Biochemist: The target is a MOFRL domain-containing protein from Pseudomonadota, possibly just one domain of it.

Target sequence: MIGSGLLFPAPAEADFHWQIVANNQQMLQAMADSGLHKVIRIVPERLEGNAEKAAQNCVDYLRKKSRGIYLWGGETTVNLPENPGRGGRNQHLALAAAIHLQGEKKIHLLAIGSDGTDGVSDDAGALVDGATLARGKLAGLEAKAYLQQADAGTFLEASGDLVSTGPTGTNVMDVVIGLKR

Starting binder: MRIVIRALEGGTTIIEIVNANGNVVRRLILEEIENDDDDDDDDDDDDDDDDDDRRFRLKIFPF

The two are predicted to dock like this:
Amino acid sequence: MIGSGLLFPAPAEADFHWQIVANNQQMLQAMADSGLHKVIRIVPERLEGNAEKAAQNCVDYLRKKSRGIYLWGGETTVNLPENPGRGGRNQHLALAAAIHLQGEKKIHLLAIGSDGTDGVSDDAGALVDGATLARGKLAGLEAKAYLQQADAGTFLEASGDLVSTGPTGTNVMDVVIGLKR
Amino acid sequence: MRIVIRALEGGTTIIEIVNANGNVVRRLILEEIENDDDDDDDDDDDDDDDDDDRRFRLKIFPF
């Protein structure tokens, strides 16, 4: 069904507007009806709760599943320390995922969306893989320390894994896309 | 920001991250390949999947 507020084009030319795509069960049904789910698999478990746990769940899921493209939608939270560093919940999730991905050669994980946490100057996300931690360590940084201080943005900038989009508006929805090759 | 996904004939999928100005800031190209490269790829012995013979090459721009 197309009239549910989702503008979901034909499978050969799909165009996902970020604020429409994630977390909408009517969109999920429209994708299944159109056959797009054969290209992208929508994961039924939502991104929710603690961002570090969500990251672990996404990586664990990807390790068990066949090659392909997987999509999560939702919204997570970060337990902030007293003096948090740079980056929002999507960058936090991405760095946590990178720790779980260390050494993995076939999985990439993109975490993006609007950031509702304070201290974020940028609605950036990150695209991480099994070499993210090694790249940051070459720049002299240790990932766990940056995660502990909610300073994932600093680490991911140094590792070269940030995806910078500029302001995306007031969308508070998060998306994770996992690519397993 | 928009995430644009294009599924092409031949099994290629393109994911583009597009900023508010309409510029693509990241492009991921997942190309289906058919070869017998079997050096320590996952055994797809998970019987829940119906996608058991597909292999992919991923290109990311800019890298």

Structural biologist: Every structure and outcome here is a computed view of the interface, and none is a laboratory measurement.

Biochemist: The first mutant changes the binder's T to W at position 13 and L to I at position 28. What do the old residues touch?

Structural biologist: T13 rests against the target's V39 and I69, and L28 against its L127 and L179. The mutant comes out far behind in the prediction, with no reliable placement on the target. Tryptophan may be too bulky, or isoleucine may branch in the wrong place.

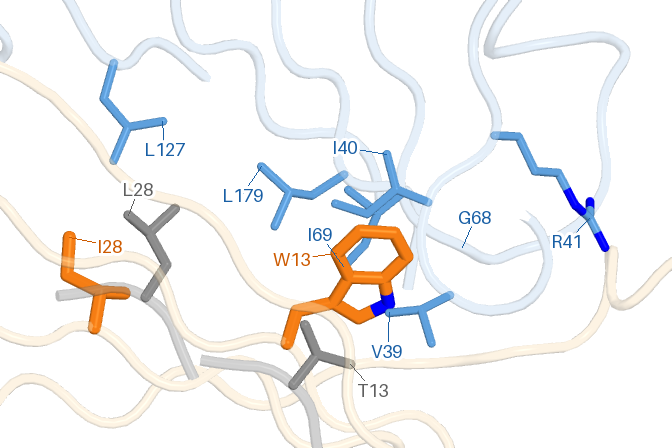
T to W at 13 and L to I at 28, overlaid on the earlier pose near V39, I69, L127 and L179, with old side chains gray, new ones orange and target residues blue. These views use one predicted model apiece and draw its polar contacts as dashes; only those that persist from model to model count as bonds in the text.

Biochemist: Back on the starting design, what about A to D at position 20?

Structural biologist: A20 is a loop residue without a consistent target contact. The mutation is expected to hurt. D20 only grazes the target's P167, while the binder shifts and its I5 and A7 lose the target's I40 and V39. Those distant losses may be the cost.

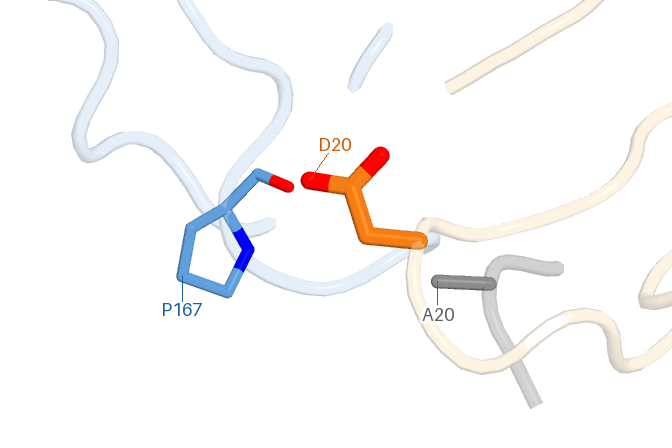
A to D at 20, beside the target's P167.

Biochemist: And I to N at position 15, with R to K at position 26?

Structural biologist: I15 leans on the target's I69, and R26 hydrogen-bonds to the backbone of its L162. The predicted effect is strongly negative, and the docking becomes uncertain. Asparagine makes a greasy contact polar, and lysine has less reach than arginine, so either could be responsible.

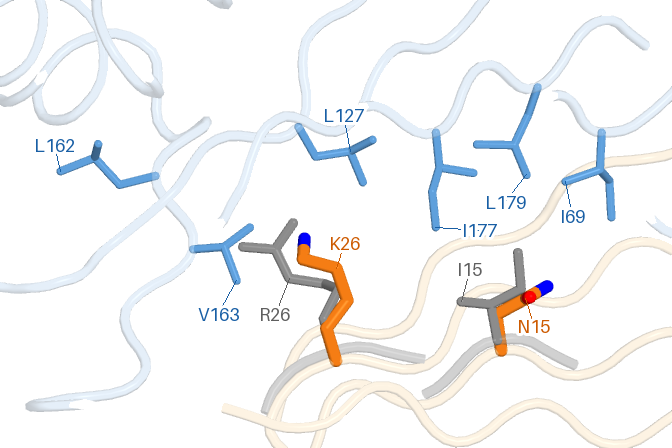
I to N at 15 and R to K at 26, overlaid on the earlier pose near the target's I69 and L162.

Biochemist: What happens with L to F at position 30 and I to Y at position 60?

Structural biologist: L30 contacts the target's I69, and I60 its L127. This mutant is predicted to bind much worse and finds no convincing position. One or both rings may fit poorly, but the pair can't tell us which.

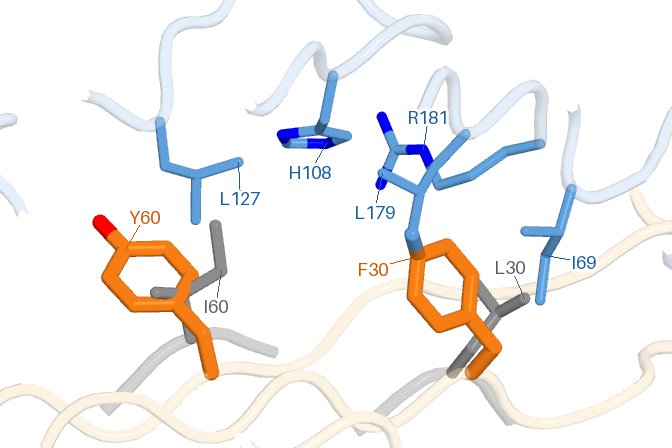
L to F at 30 and I to Y at 60, with the target's I69, H108 and L127.

Biochemist: Next is T to K at position 13, with D to N at position 40.

Structural biologist: T13 has its contacts with the target's V39 and I69, while the binder's D40 has no regular partner. The mutant falls far behind in the prediction, without a dependable binding mode. I suspect the charge against hydrophobic side chains, though neither mutation is isolated.

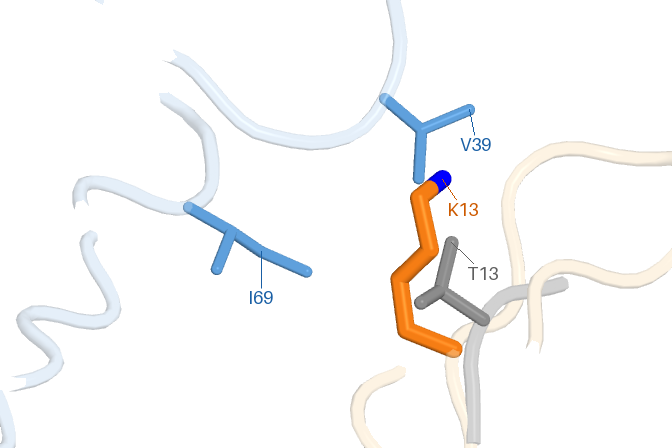
T to K at 13, overlaid on the earlier pose by the target's V39 and I69.

Biochemist: How about D to E at position 42 and D to S at position 51?

Structural biologist: Both lie in the binder's long acidic loop, and neither holds on to the target. The predicted effect is negative, and the placement is no longer trustworthy. The contacts don't explain why.

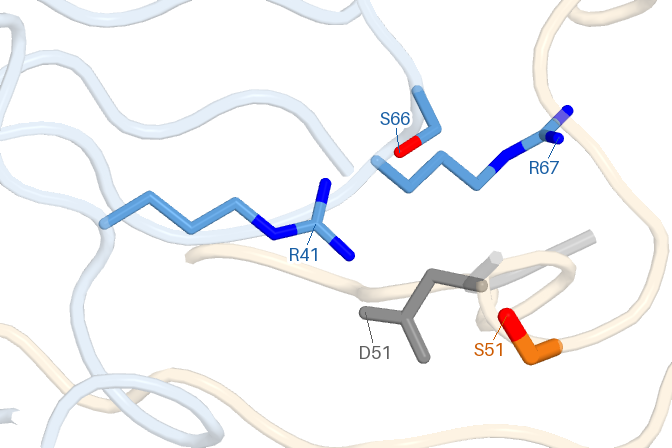
D to S at 51, overlaid on the earlier pose near the target's R41, S66 and R67.

Biochemist: And T to I at position 12?

Structural biologist: T12, on the second strand, makes no lasting target contact. The mutant is predicted to bind worse. I12 finds no partner either, and the binder's A7 trades the target's V39 for L36. The extra hydrophobic surface seems to buy nothing, but the reason for the decline is unclear.

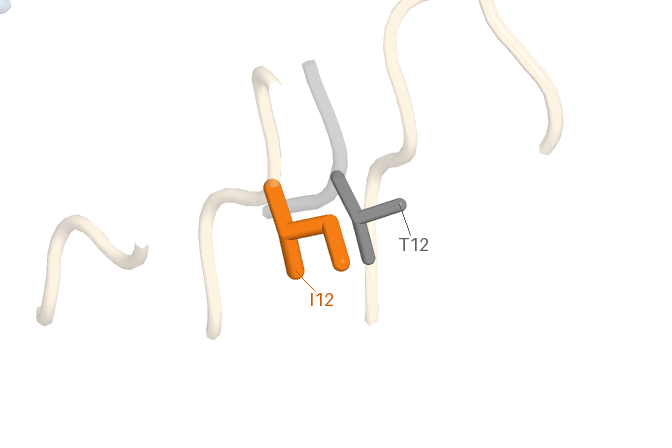
T to I at 12, with no target residue close enough to draw.

Biochemist: What about L to F at position 30 by itself?

Structural biologist: L30, on the third strand, touches only the target's I69. The mutant comes out far ahead in the prediction and becomes the best design so far. F30 keeps I69 and adds the target's V39, G68, L179, K180 and R181. The broad ring probably covers a patch that leucine leaves open.

The binder also shifts. Its I60 gains the target's H108, while its R2, I3 and I5 lose their side-chain packing with H17, W18 and I40. This result also points to Y60 as the trouble in the earlier pairing.

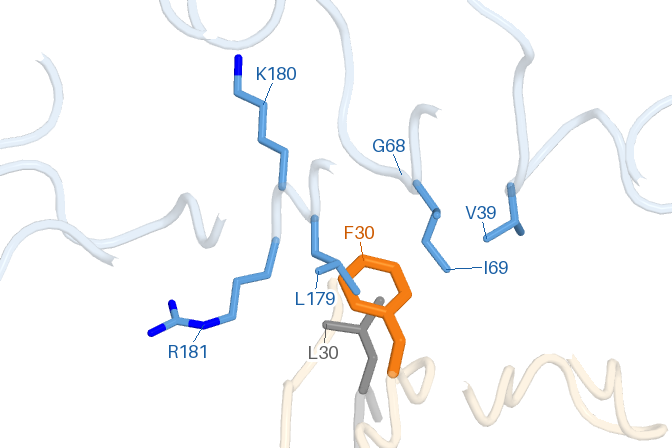
L to F at 30, among the target's V39, G68, I69, L179, K180 and R181.

Biochemist: With F30 carried forward, what does A to P at position 7 do?

Structural biologist: A7 now just brushes the target's D15 and F16. The prediction is essentially unchanged, so alanine stays. P7 meets the target's H37 and the binder's M1 gains G113, but I60 loses H108. The gains and the loss may cancel.

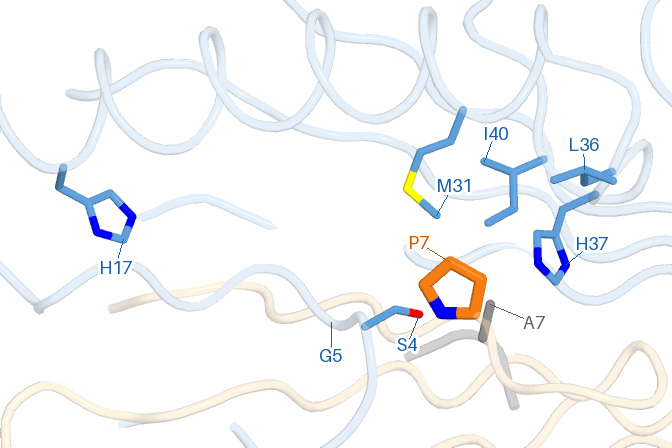
A to P at 7, near the target's L36, H37 and I40.

Biochemist: And F to D at position 30?

Structural biologist: F30 spans the target patch around V39, I69 and L179. The mutation is expected to hurt badly, and no credible complex emerges. Despite the target's nearby K180 and R181, the site apparently needs nonpolar bulk more than a complementary charge.

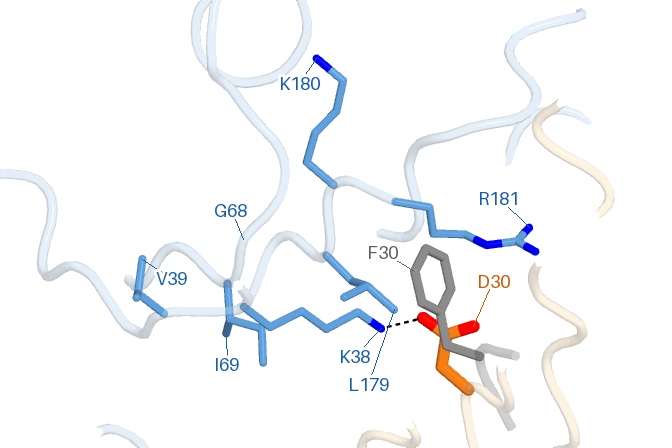
F to D at 30, with the target's V39, I69, L179, K180 and R181.

Biochemist: Next comes V to W at position 25, with L to V at position 58.

Structural biologist: V25 skims the target's V163, S164 and T165, and L58 nestles against its H108 and L179. The predicted effect is heavily negative, leaving the binder's position unresolved. Tryptophan could crowd the surface, or valine could be too short to reach its partners.

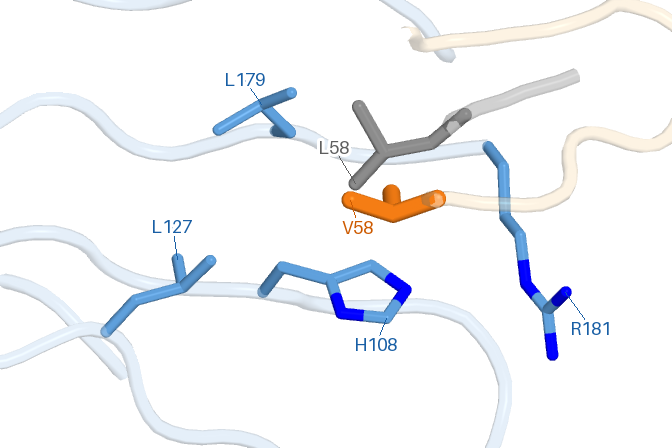
L to V at 58, near the target's H108 and L179.

Biochemist: What about F to H at position 30 and L to F at position 58?

Structural biologist: F30 covers the target's V39, I69 and their neighbors, and L58 meets its H108 and L179. This mutant lands far behind in the prediction, with no secure docking. Histidine offers a smaller, more polar ring, which may suit that patch poorly, but F58 could also be too large.

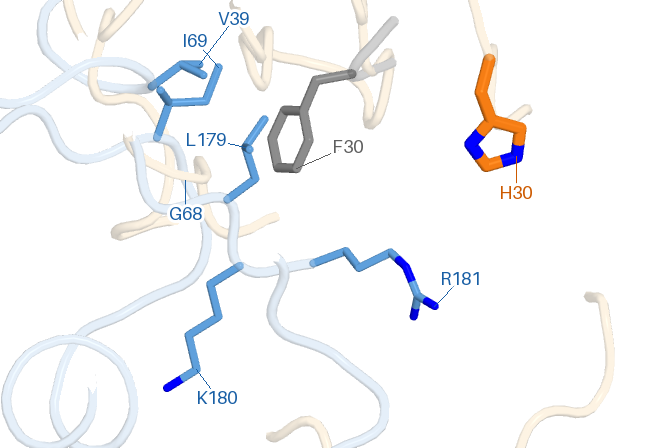
F to H at 30, overlaid on the earlier pose by the target's V39, I69 and L179.

Biochemist: How does A to D at position 20 fare with F30 present?

Structural biologist: A20 still has no steady partner. The mutant comes out about level in the prediction and isn't kept. D20 hydrogen-bonds to the backbone of the target's G169, while the binder's I60 loses H108. An exposed hydrogen bond may add little, since water offers the same. Aspartate here brings no predicted benefit in either background.

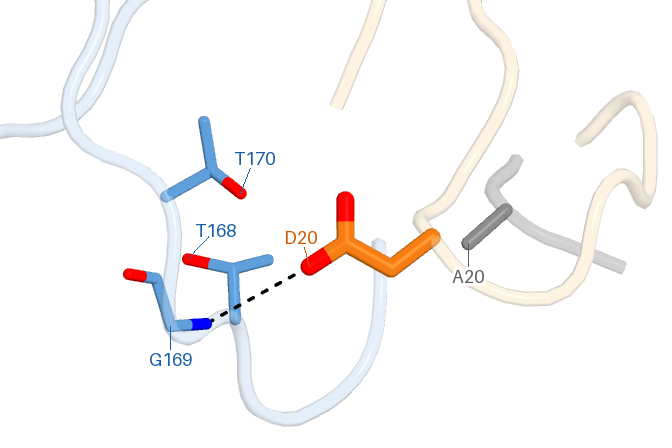
A to D at 20, beside the target's T168, G169 and T170.

Biochemist: And M to F at position 1, with R to P at position 55?

Structural biologist: M1 lies against the target's I112 and T165. R55 touches its R67, with like charges close by on both R67 and K106. The mutant is predicted to bind far worse, and its orientation is in doubt. Any relief from repulsion may be outweighed by proline constraining the backbone, or by a rigid ring replacing flexible methionine.

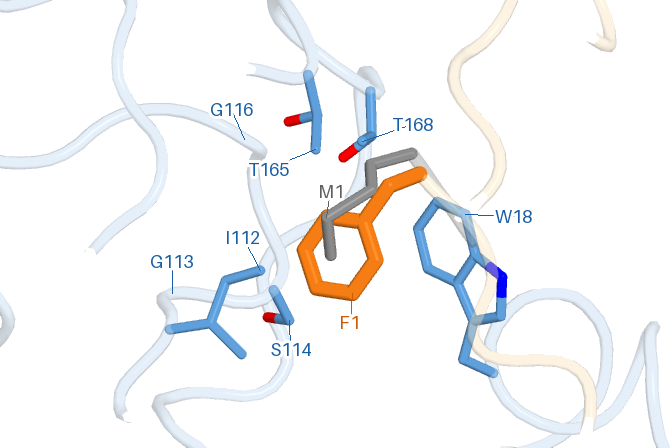
M to F at 1, near the target's W18, I112 and T165.

Biochemist: What about I to L at position 60?

Structural biologist: I60, on the fourth strand, contacts the target's H108 and L127. The mutation is expected to hurt. L60 keeps L127 but loses H108. The two side chains are the same size, so shape probably matters, although that contact also disappears in mutants with no predicted penalty.

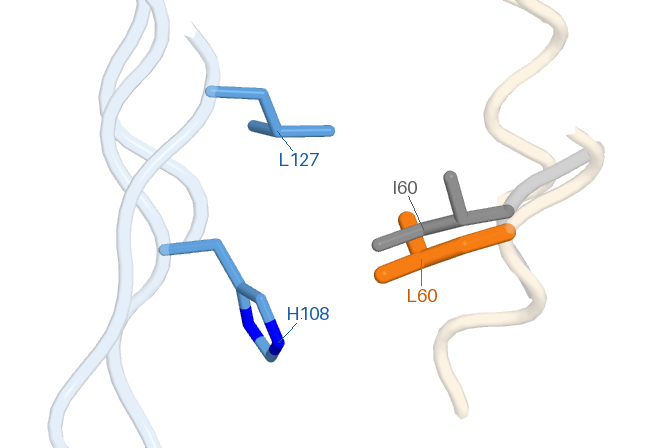
I to L at 60, with the target's H108 and L127.

Biochemist: And I to K at position 15?

Structural biologist: I15 now sits against both I69 and I177 of the target. The prediction puts this mutant far behind, with no well-defined complex. Burying a charge against two isoleucines is probably costly, which fits the poor result when asparagine occupies this position.

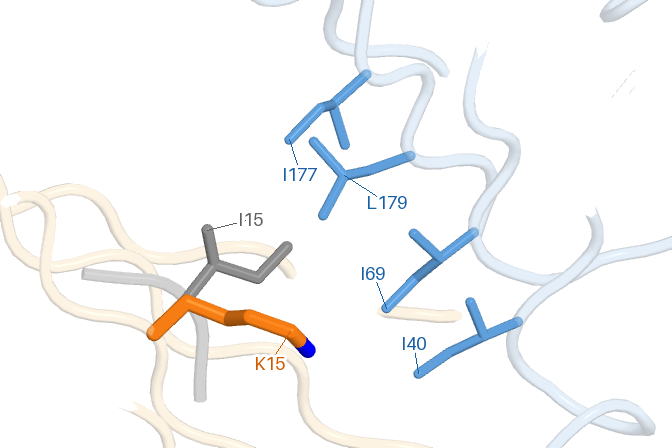
I to K at 15, overlaid on the earlier pose near the target's I69 and I177.

Biochemist: What does A to Q at position 7 do alongside I to D at position 60?

Structural biologist: A7 lightly touches the target's D15 and F16, and I60 rests on its H108 and L127. The predicted effect is sharply negative, and the binder can't be placed with any certainty. A charge against L127 is the likelier culprit, since even leucine falls short at 60, but Q7 may contribute.

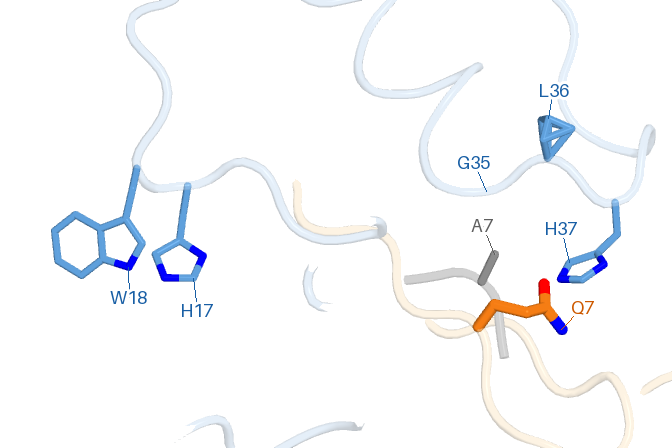
A to Q at 7, near the target's H17, W18, L36 and H37.

Biochemist: And D to E at position 44, with P to K at position 62?

Structural biologist: Neither D44, in the acidic loop, nor P62, on the fourth strand, has a persistent target contact. The mutant comes out ahead in the prediction, and both mutations are kept. E44 still has no partner, while K62 hydrogen-bonds to the backbone of the target's G160. That bond, or a strand freed of proline, could explain the gain, but neither mutation appears alone.

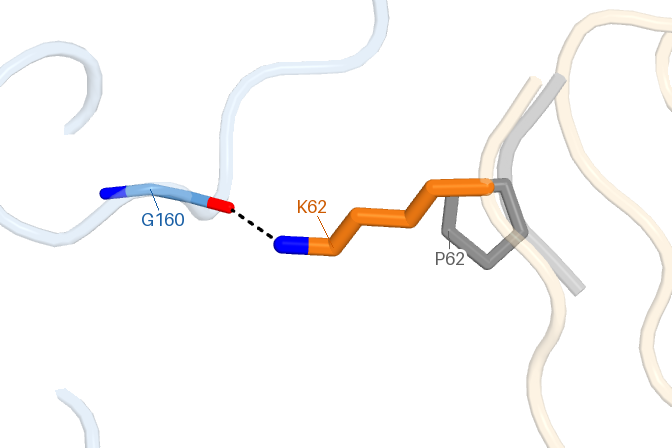
P to K at 62, beside the target's G160.

Biochemist: Which design is best overall?

Structural biologist: That one, carrying F30, E44 and K62. It is predicted to bind much better than the start, with a confidently modelled interface.

Final binder: MRIVIRALEGGTTIIEIVNANGNVVRRLIFEEIENDDDDDDDDEDDDDDDDDDRRFRLKIFKF

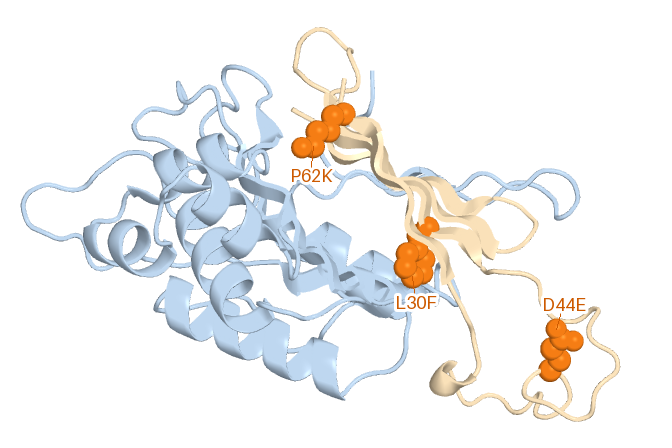
The whole final complex, with the target pale blue, the binder pale orange and side chains that differ from the start as orange spheres.

Biochemist: So what does this target want from a binder?

Structural biologist: The predictions favor strands that lay hydrophobic side chains across the target's V39, I69, L127, I177 and L179. The clearest preferences, each supported by a single mutation, are phenylalanine at binder position 30, isoleucine over lysine at 15, and isoleucine over leucine at 60.

The binder's T13, L28 and L58 extend that surface and look worth keeping, though the evidence comes from paired mutations. Its M1 and I17 cover the target's I112, and its F56 lies against V39, R67 and R181. Polar contacts appear to belong at the edges, where the binder's R26 and K62 bond to the target backbone at L162 and G160.

The predictions argue against charge at 15 or 30 and, less directly, against charged or bulky aromatic residues at 13 or 60. They also give no reason to add hydrophobic surface at 12, where it meets nothing on the target.